Mutations in a minibinder against a Methanobacterium SAVED domain protein

The target was a Methanobacterium protein containing a SAVED (SMODS-associated and fused to various effectors) domain, and the sequence used may represent only one domain of it.

Target sequence: MITLVTNIENSHFEEALTKTKAQKVVFVYEYLDDKDKFKTLFSDLDLPGDHELEYHHQSPDDLKIASEQLKKILSITFNESSDIYFALKPGALGLHILEAAKEFDIKSIKRIYVIQGDKLDDFKACVW

The site comprised a helix bearing Leu95, Leu98, Glu99 and Lys102, neighbouring strands bearing Leu88, Ile112 and Val114, and a region around Ile106 and Trp128. A 67-residue minibinder met it with its first helix, the following loop and its third helix.

Starting binder sequence: RVEEQYEAFMASGLATPDTARRARRVYEDWRRRRAERGGENEADDQAAMTRLLPLGIEALQEIARRQ

This is the structural model for those sequences.
């Protein structure tokens, strides 16, 4: 199963989903507005086929609790997925996601995409 | 925002000797520009935050090579 882990709630998400062909999306967010924006965005895409969606709130006020929650989320993701992709926007949450990922089989991460300026840049993880 | 991301980076396991040095340089450059401008500048903030996330990816790549 191909899983995309992301905190992107804008049009760059569509690009990431298209490039990865992920069947499952794990969306991590700090604010309810970001979750609402993502739900609207995903609904508007009207994609063919079934996608499994997970939503995980990570409070910006308690980084220690957020770190343990992220490790639990990623433990499931790494255990169930054959291919893992990350698509991240700049900010502390993206760093916390990467920091949590270091505890697992990092070589399972095929690519990491990052918003840089107005582009979604590809950082190839397969050179591990 | 930049300060928060920098502090998160430096407190994390992503701060290897190399990536910590490079993150500090990004932070110091950002602070110098902010001082020169006399305040916040969104473009400078965006540039600094954009530079910090790839350093986290490089740290993860280094950790993967050691596994």
């Amino acid at each position: 199963m191909i899983t995309l882990v992301t905190n992107i709630e804008n049009s760059h998400f569509e690009e990431a989903l298209t490039k990865t062909k992920a069947q499952k999306v794990v969306f991590v967010y700090e604010y309810l507005d970001d979750k609402d924006k993502f739900k609207t965005l995903f609904s508007d895409l009207d994609l063919p086929g079934d996608h499994e969606l997970e939503y995980h709130h990570q409070s910006p006020d308690d980084l220690k609790i957020a770190s343990e929650q992220l490790k639990k989320i990623l433990s499931i993701t790494f255990n169930e997925s054959s291919d893992i992709y990350f698509a991240l926007k700049p900010g502390a949450l993206g760093l916390h996601i990467l920091e949590a990922a270091k505890e697992f089989d990092i070589k399972s991460i095929k690519r990491i995409y990052v918003i840089q300026g107005d582009k979604l840049d590809d950082f190839k993880a397969c050179v591990w | 925002r930049v300060e928060e991301q920098y502090e998160a980076f430096m407190a994390s396991g992503l701060a290897t000797p190399d990536t910590a040095r490079r993150a500090r340089r990004v932070y110091e450059d950002w602070r110098r520009r902010r001082a020169e401008r006399g305040g916040e500048n969104e473009a400078d903030d965006q540039a600094a935050m954009t530079r910090l996330l790839p350093l986290g990816i490089e740290a993860l790549q280094e950790i993967a090579r050691r596994q």

All structures were computed, and so was every judgement of whether a mutation strengthened, weakened or maintained binding. Each design added one binder mutation to the best design so far and was compared with it.

The first design changed leucine 14 to valine, and computed binding went down. From the loop after the first helix, the leucine had rested against target Leu98 and Glu99, whereas the valine only grazed target Lys102. The shorter branch probably could not span the gap, and the starting design was kept.

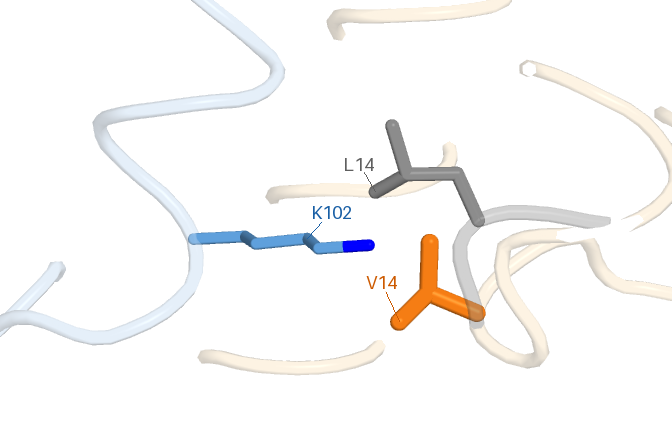
Leucine 14 to valine near target Lys102, with the old binder laid onto the new pose and, as in all close-ups, the old side chain gray, the new one orange and target residues blue. In every panel, a dashed line is a polar contact in that particular model; the text follows the consensus of the predictions, so the two can differ.

With alanine 8 to valine, in the first helix, the modelled interface improved. The alanine had scarcely reached target His96, but the valine sat against both His96 and Leu95, apparently filling spare room with nonpolar surface. Binder Gly13 also gained a backbone hydrogen bond to target Glu99, and binder Leu53 and Leu60 met target Leu98. This became the best design so far.

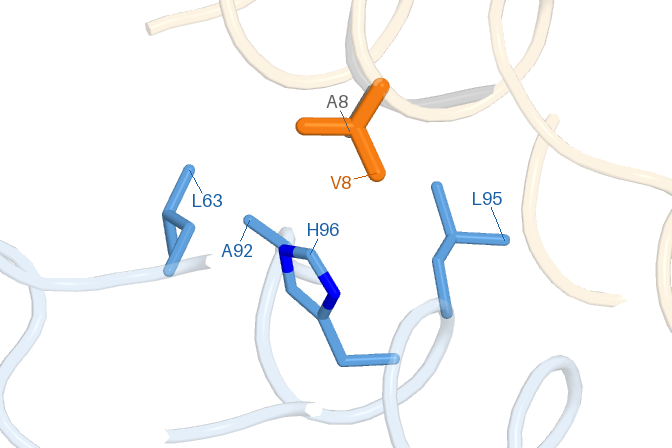
Alanine 8 to valine beside target Ala92, Leu95 and His96.

Methionine 49 to glutamate, in the third helix, left computed binding about level. Both side chains only brushed target Pro90, so there seemed little to lose, although binder Gln5 picked up a contact with target Ala92. The mutation was not kept.

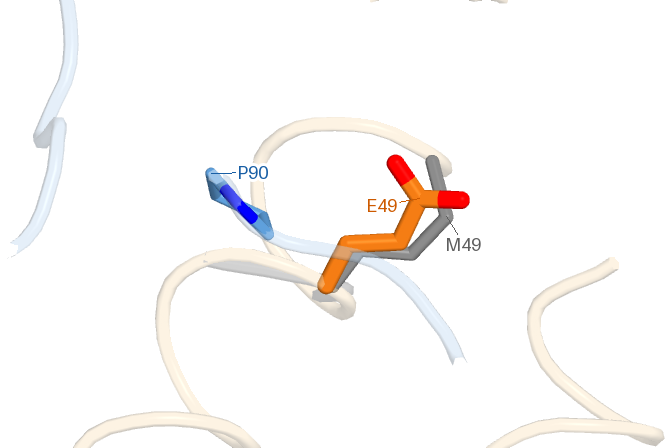
Methionine 49 to glutamate near target Pro90.

The modelled interface deteriorated with alanine 64 to methionine, late in the third helix. Either residue lay against target Ile106 and Trp128, but with methionine, binder Leu60 lost both of these partners and binder Ile63 lost Ile106. The longer side chain probably propped the helix away, a cost that a new hydrogen bond from binder Gln61 to the backbone of target Ala125 did not offset.

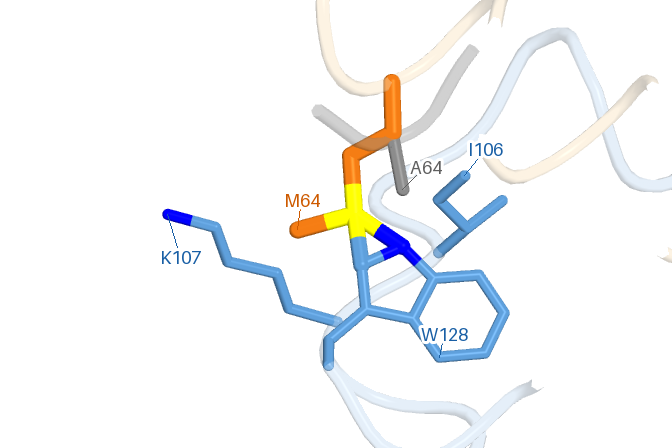
Alanine 64 to methionine beside target Ile106, Lys107 and Trp128.

Leucine 53 to tyrosine, midway along the third helix, sent computed binding sharply down. The leucine had nestled among target Leu88, Gly94, Leu95, Leu98 and Val114. Tyrosine kept these, reached target Pro90 and hydrogen-bonded to the Gly94 backbone, but binder Phe9 lost target Leu95 and binder Leu60 lost target Leu98. The ring may have been too bulky, making its own contacts at its neighbours' expense.

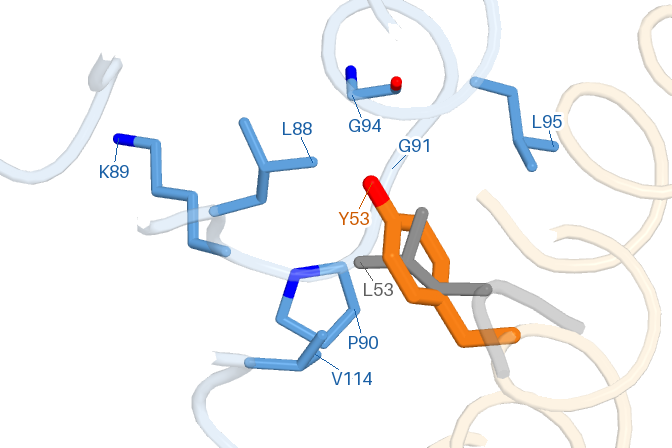
Leucine 53 to tyrosine among target Leu88, Pro90, Gly94, Leu95 and Val114.

One helical turn along, isoleucine 57 to glutamate made the modelled interface much worse, and the binder could no longer be placed reliably. The isoleucine had lain against target Ile112 and Phe123. Burying a carboxylate among such hydrophobic side chains is costly, which was the likely cause.

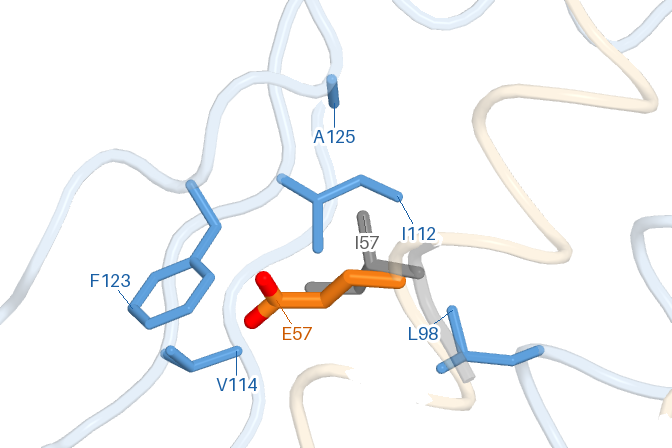
Isoleucine 57 to glutamate, laid onto the earlier design's pose, near target Leu98, Ile112, Val114 and Phe123.

Computed binding fell steeply with phenylalanine 9 to tyrosine, in the first helix. Both rings touched target Leu95, but the hydrogen bond from binder Gly13 to target Glu99 disappeared, as did the contacts of binder Leu53 and Leu60 with target Leu98. The added hydroxyl may have been hard to accommodate in nonpolar surroundings.

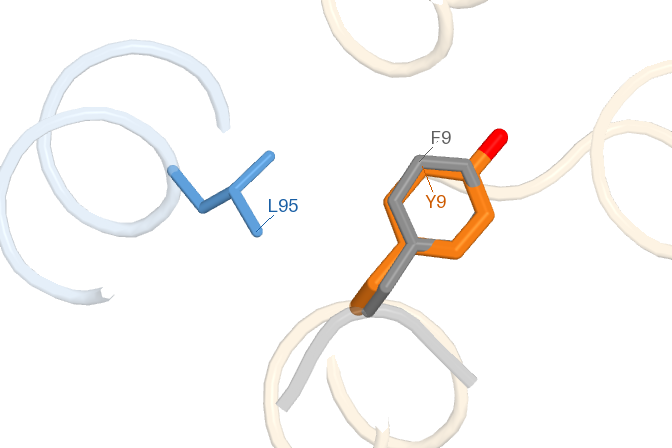
Phenylalanine 9 to tyrosine beside target Leu95.

At the binder's C-terminus, glutamine 67 to leucine caused a severe deterioration in the modelled interface, leaving no trustworthy pose. The glutamine had touched target Ile106 and hydrogen-bonded to the backbone of target Phe104. A leucine side chain cannot make that bond, which may have anchored this end of the binder.

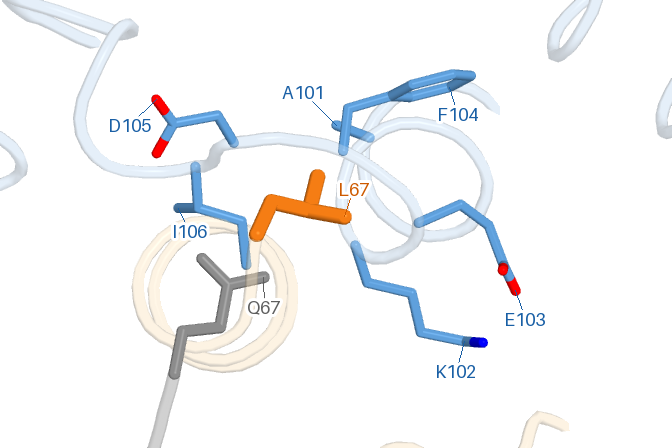
Glutamine 67 to leucine, laid onto the earlier design's pose, near target Lys102, Phe104 and Ile106.

Leucine 14 to alanine lowered computed binding greatly. Like the earlier valine, alanine gave up target Leu98 and Glu99 and only skimmed Lys102. Binder Val8 lost target His96 and binder Phe9 lost target Leu95, and new hydrogen bonds from binder Gln5 and Ser12 did not compensate. Together, the two replacements suggested that this position needed leucine's reach.

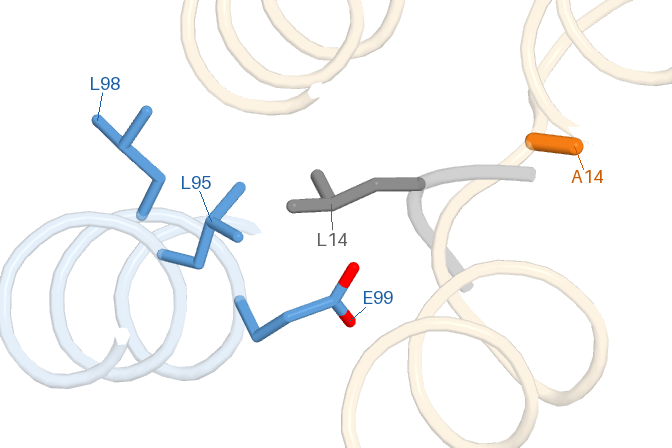
Leucine 14 to alanine near target Leu95, Leu98 and Glu99.

Computed binding went up with leucine 52 to valine, in the third helix. The leucine had hardly met target Leu95, while the valine settled against it, and binder Met49 closed onto target Pro90. Here a smaller side chain perhaps allowed a closer approach. This design, carrying Val8 and Val52, became the best so far.

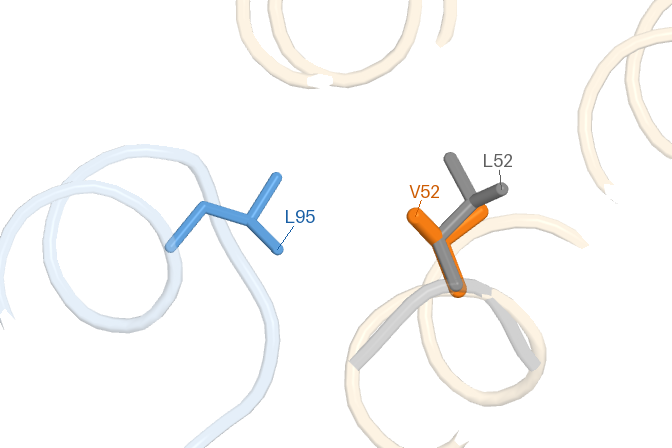
Leucine 52 to valine beside target Leu95.

On this background, methionine 49 to glutamate made the modelled interface deteriorate badly. The methionine now lay firmly against target Pro90, which glutamate only grazed. Binder Val52 also lost target Leu95, binder Leu53 lost target Leu98, and the bond from binder Gly13 to target Glu99 broke. A mutation that had been neutral was now costly, probably because the methionine had acquired a packing role.

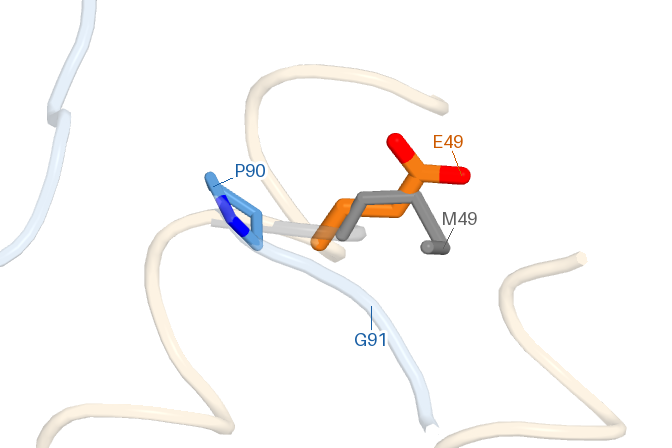
Methionine 49 to glutamate near target Pro90 and Gly91.

Glutamine 5 to lysine, in the first helix, brought a large drop in computed binding, and the binder's placement became uncertain. The glutamine had fitted against target Gly91 and Leu95 and hydrogen-bonded to the Gly91 backbone. A longer, charged side chain presumably suited this close fit less well than a neutral amide.

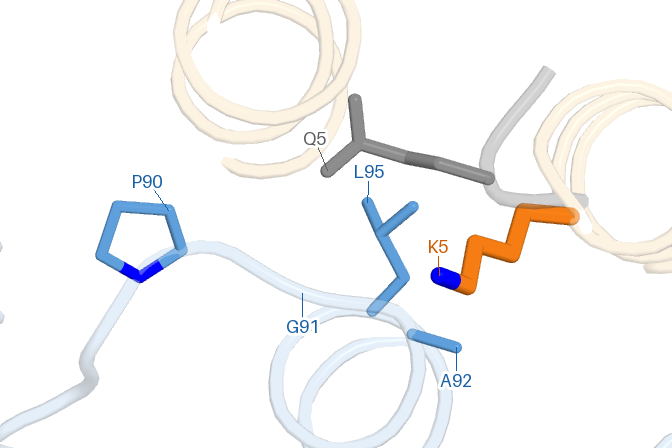
Glutamine 5 to lysine near target Pro90, Gly91, Ala92 and Leu95.

Next door, glutamate 4 to alanine reduced computed binding. The glutamate had leaned on target Ala92, whereas the alanine made no consistent contact with the target. Even this peripheral side chain seemed to contribute, perhaps through its methylene groups.

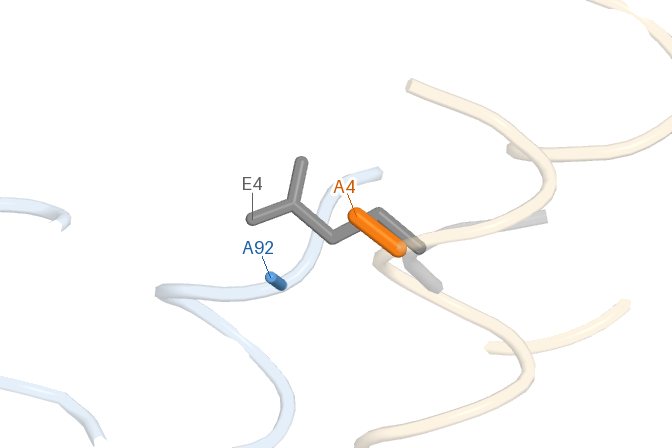
Glutamate 4 to alanine near target Ala92.

The modelled interface improved with proline 54 to asparagine, in the third helix. The proline had touched target Phe123, while the asparagine only brushed target Val114 and Gln116, so its own contacts did not explain the gain. Proline lacks the amide hydrogen that a regular helix uses, and replacing it may have let the helix reseat. Binder Thr50 gained a hydrogen bond to the backbone of target Ile115 and binder Ile57 reached target Leu98, though binder Val52 lost target Leu95. Asn54 joined Val8 and Val52 in the best design so far.

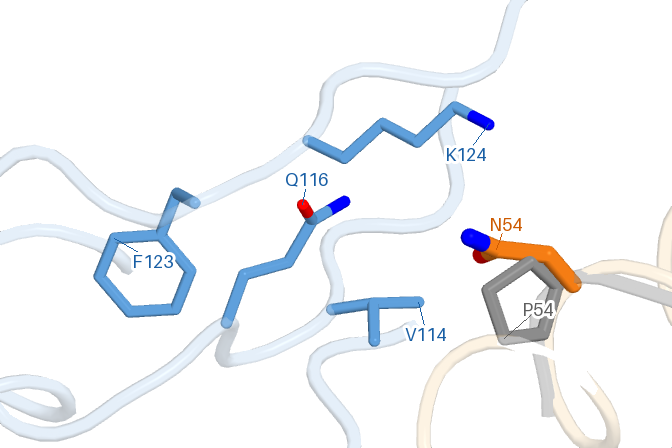
Proline 54 to asparagine near target Val114, Gln116 and Phe123.

With phenylalanine 9 to glutamine, computed binding went far down. The ring's contact with target Leu95 dwindled to a light touch, and binder Thr50 lost its bond to target Ile115. Taken with the tyrosine result, this suggested a position that needed hydrophobic bulk without a polar group.

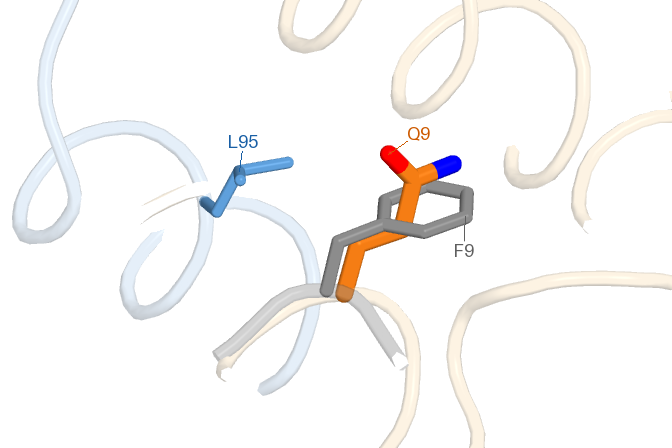
Phenylalanine 9 to glutamine beside target Leu95.

Glutamine 67 to arginine made little difference to the modelled interface. Arginine gave up the contact with target Ile106 but kept the hydrogen bond to the target's Phe104 backbone and added one to the Lys102 backbone. Set against the leucine result, this pointed to hydrogen-bond donation as the requirement here. The glutamine was retained.

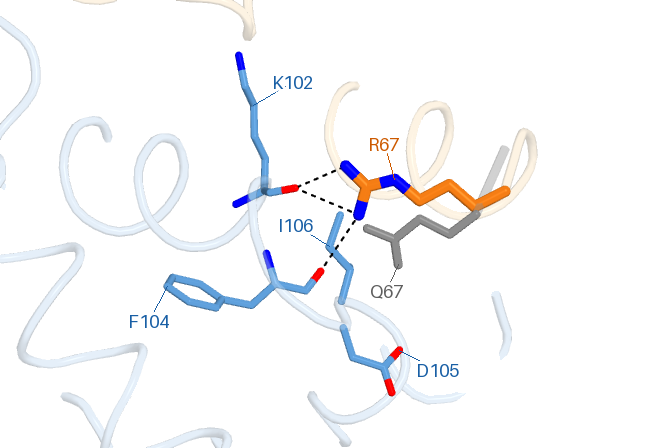
Glutamine 67 to arginine near target Lys102, Phe104 and Ile106.

Computed binding held roughly steady with glutamine 46 to leucine, early in the third helix. Neither residue did more than skim target Pro90. Binder Asn54 gained target Phe123, while binder Leu60 lost target Trp128 and binder Thr50 lost its bond to target Ile115, so that bond appeared dispensable. The mutation was not carried forward.

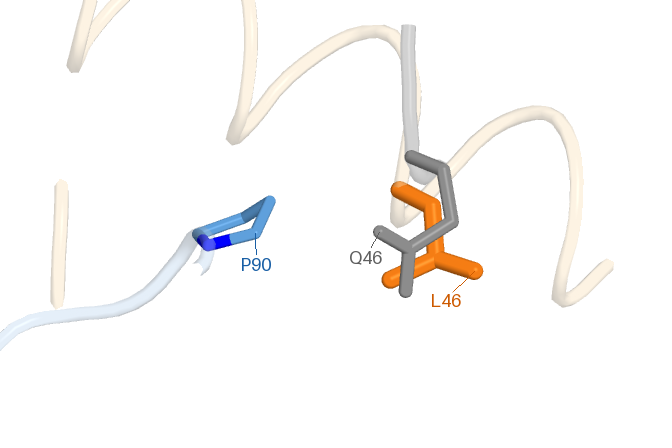
Glutamine 46 to leucine near target Pro90.

Isoleucine 57 to tyrosine made the modelled interface deteriorate greatly. The isoleucine had sat against target Leu98 and Ile112. Tyrosine kept Ile112 but left Leu98, reaching target Phe123 and Lys124 and hydrogen-bonding to the backbone from Lys124 to Cys126, while binder Leu60 lost target Trp128. As with glutamate, a polar group seemed a poor substitute for compact hydrophobic packing, and the ring's bulk may have added to the cost.

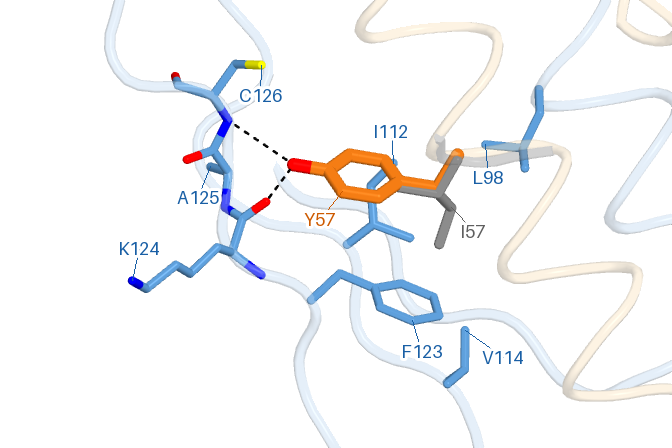
Isoleucine 57 to tyrosine among target Leu98, Ile112, Phe123, Lys124, Ala125 and Cys126.

The best design overall combined alanine 8 to valine, leucine 52 to valine and proline 54 to asparagine. Its computed binding was far above that of the starting design, and its interface was predicted with confidence.

Final binder sequence: RVEEQYEVFMASGLATPDTARRARRVYEDWRRRRAERGGENEADDQAAMTRVLNLGIEALQEIARRQ

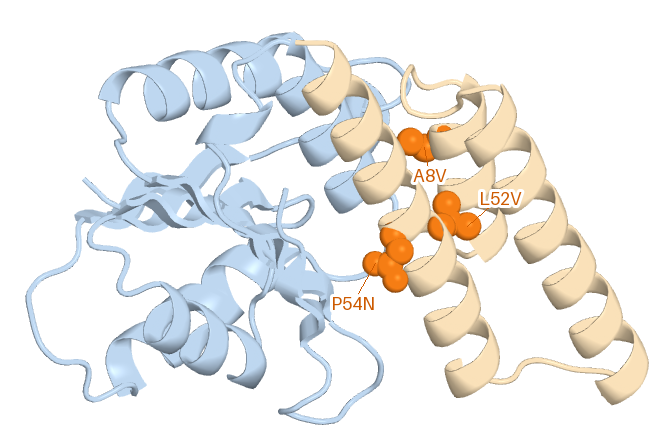
The final complex, with the target pale blue, the binder pale orange and the side chains that differ from the start as orange spheres.

The predictions favored close hydrophobic cover of target Leu95, Leu98 and the adjoining strands. On the binder, that meant valine at 8, phenylalanine at 9, a full-length leucine at 14, and aliphatic side chains at 53 and 57. Binder Leu60, Ile63 and a small residue at 64 continued the interface toward target Ile106 and Trp128. In the third helix, the models also preferred valine to leucine at 52, asparagine to proline at 54, and methionine to glutamate at 49 once Val52 was present. At the ends of the interface they favored glutamate at 4, glutamine at 5, and a donor such as glutamine or arginine at 67 for the target's backbone. They disfavored shortening binder residue 14, lengthening 64, and putting charge or polar rings into the hydrophobic centre, even where a ring brought new hydrogen bonds.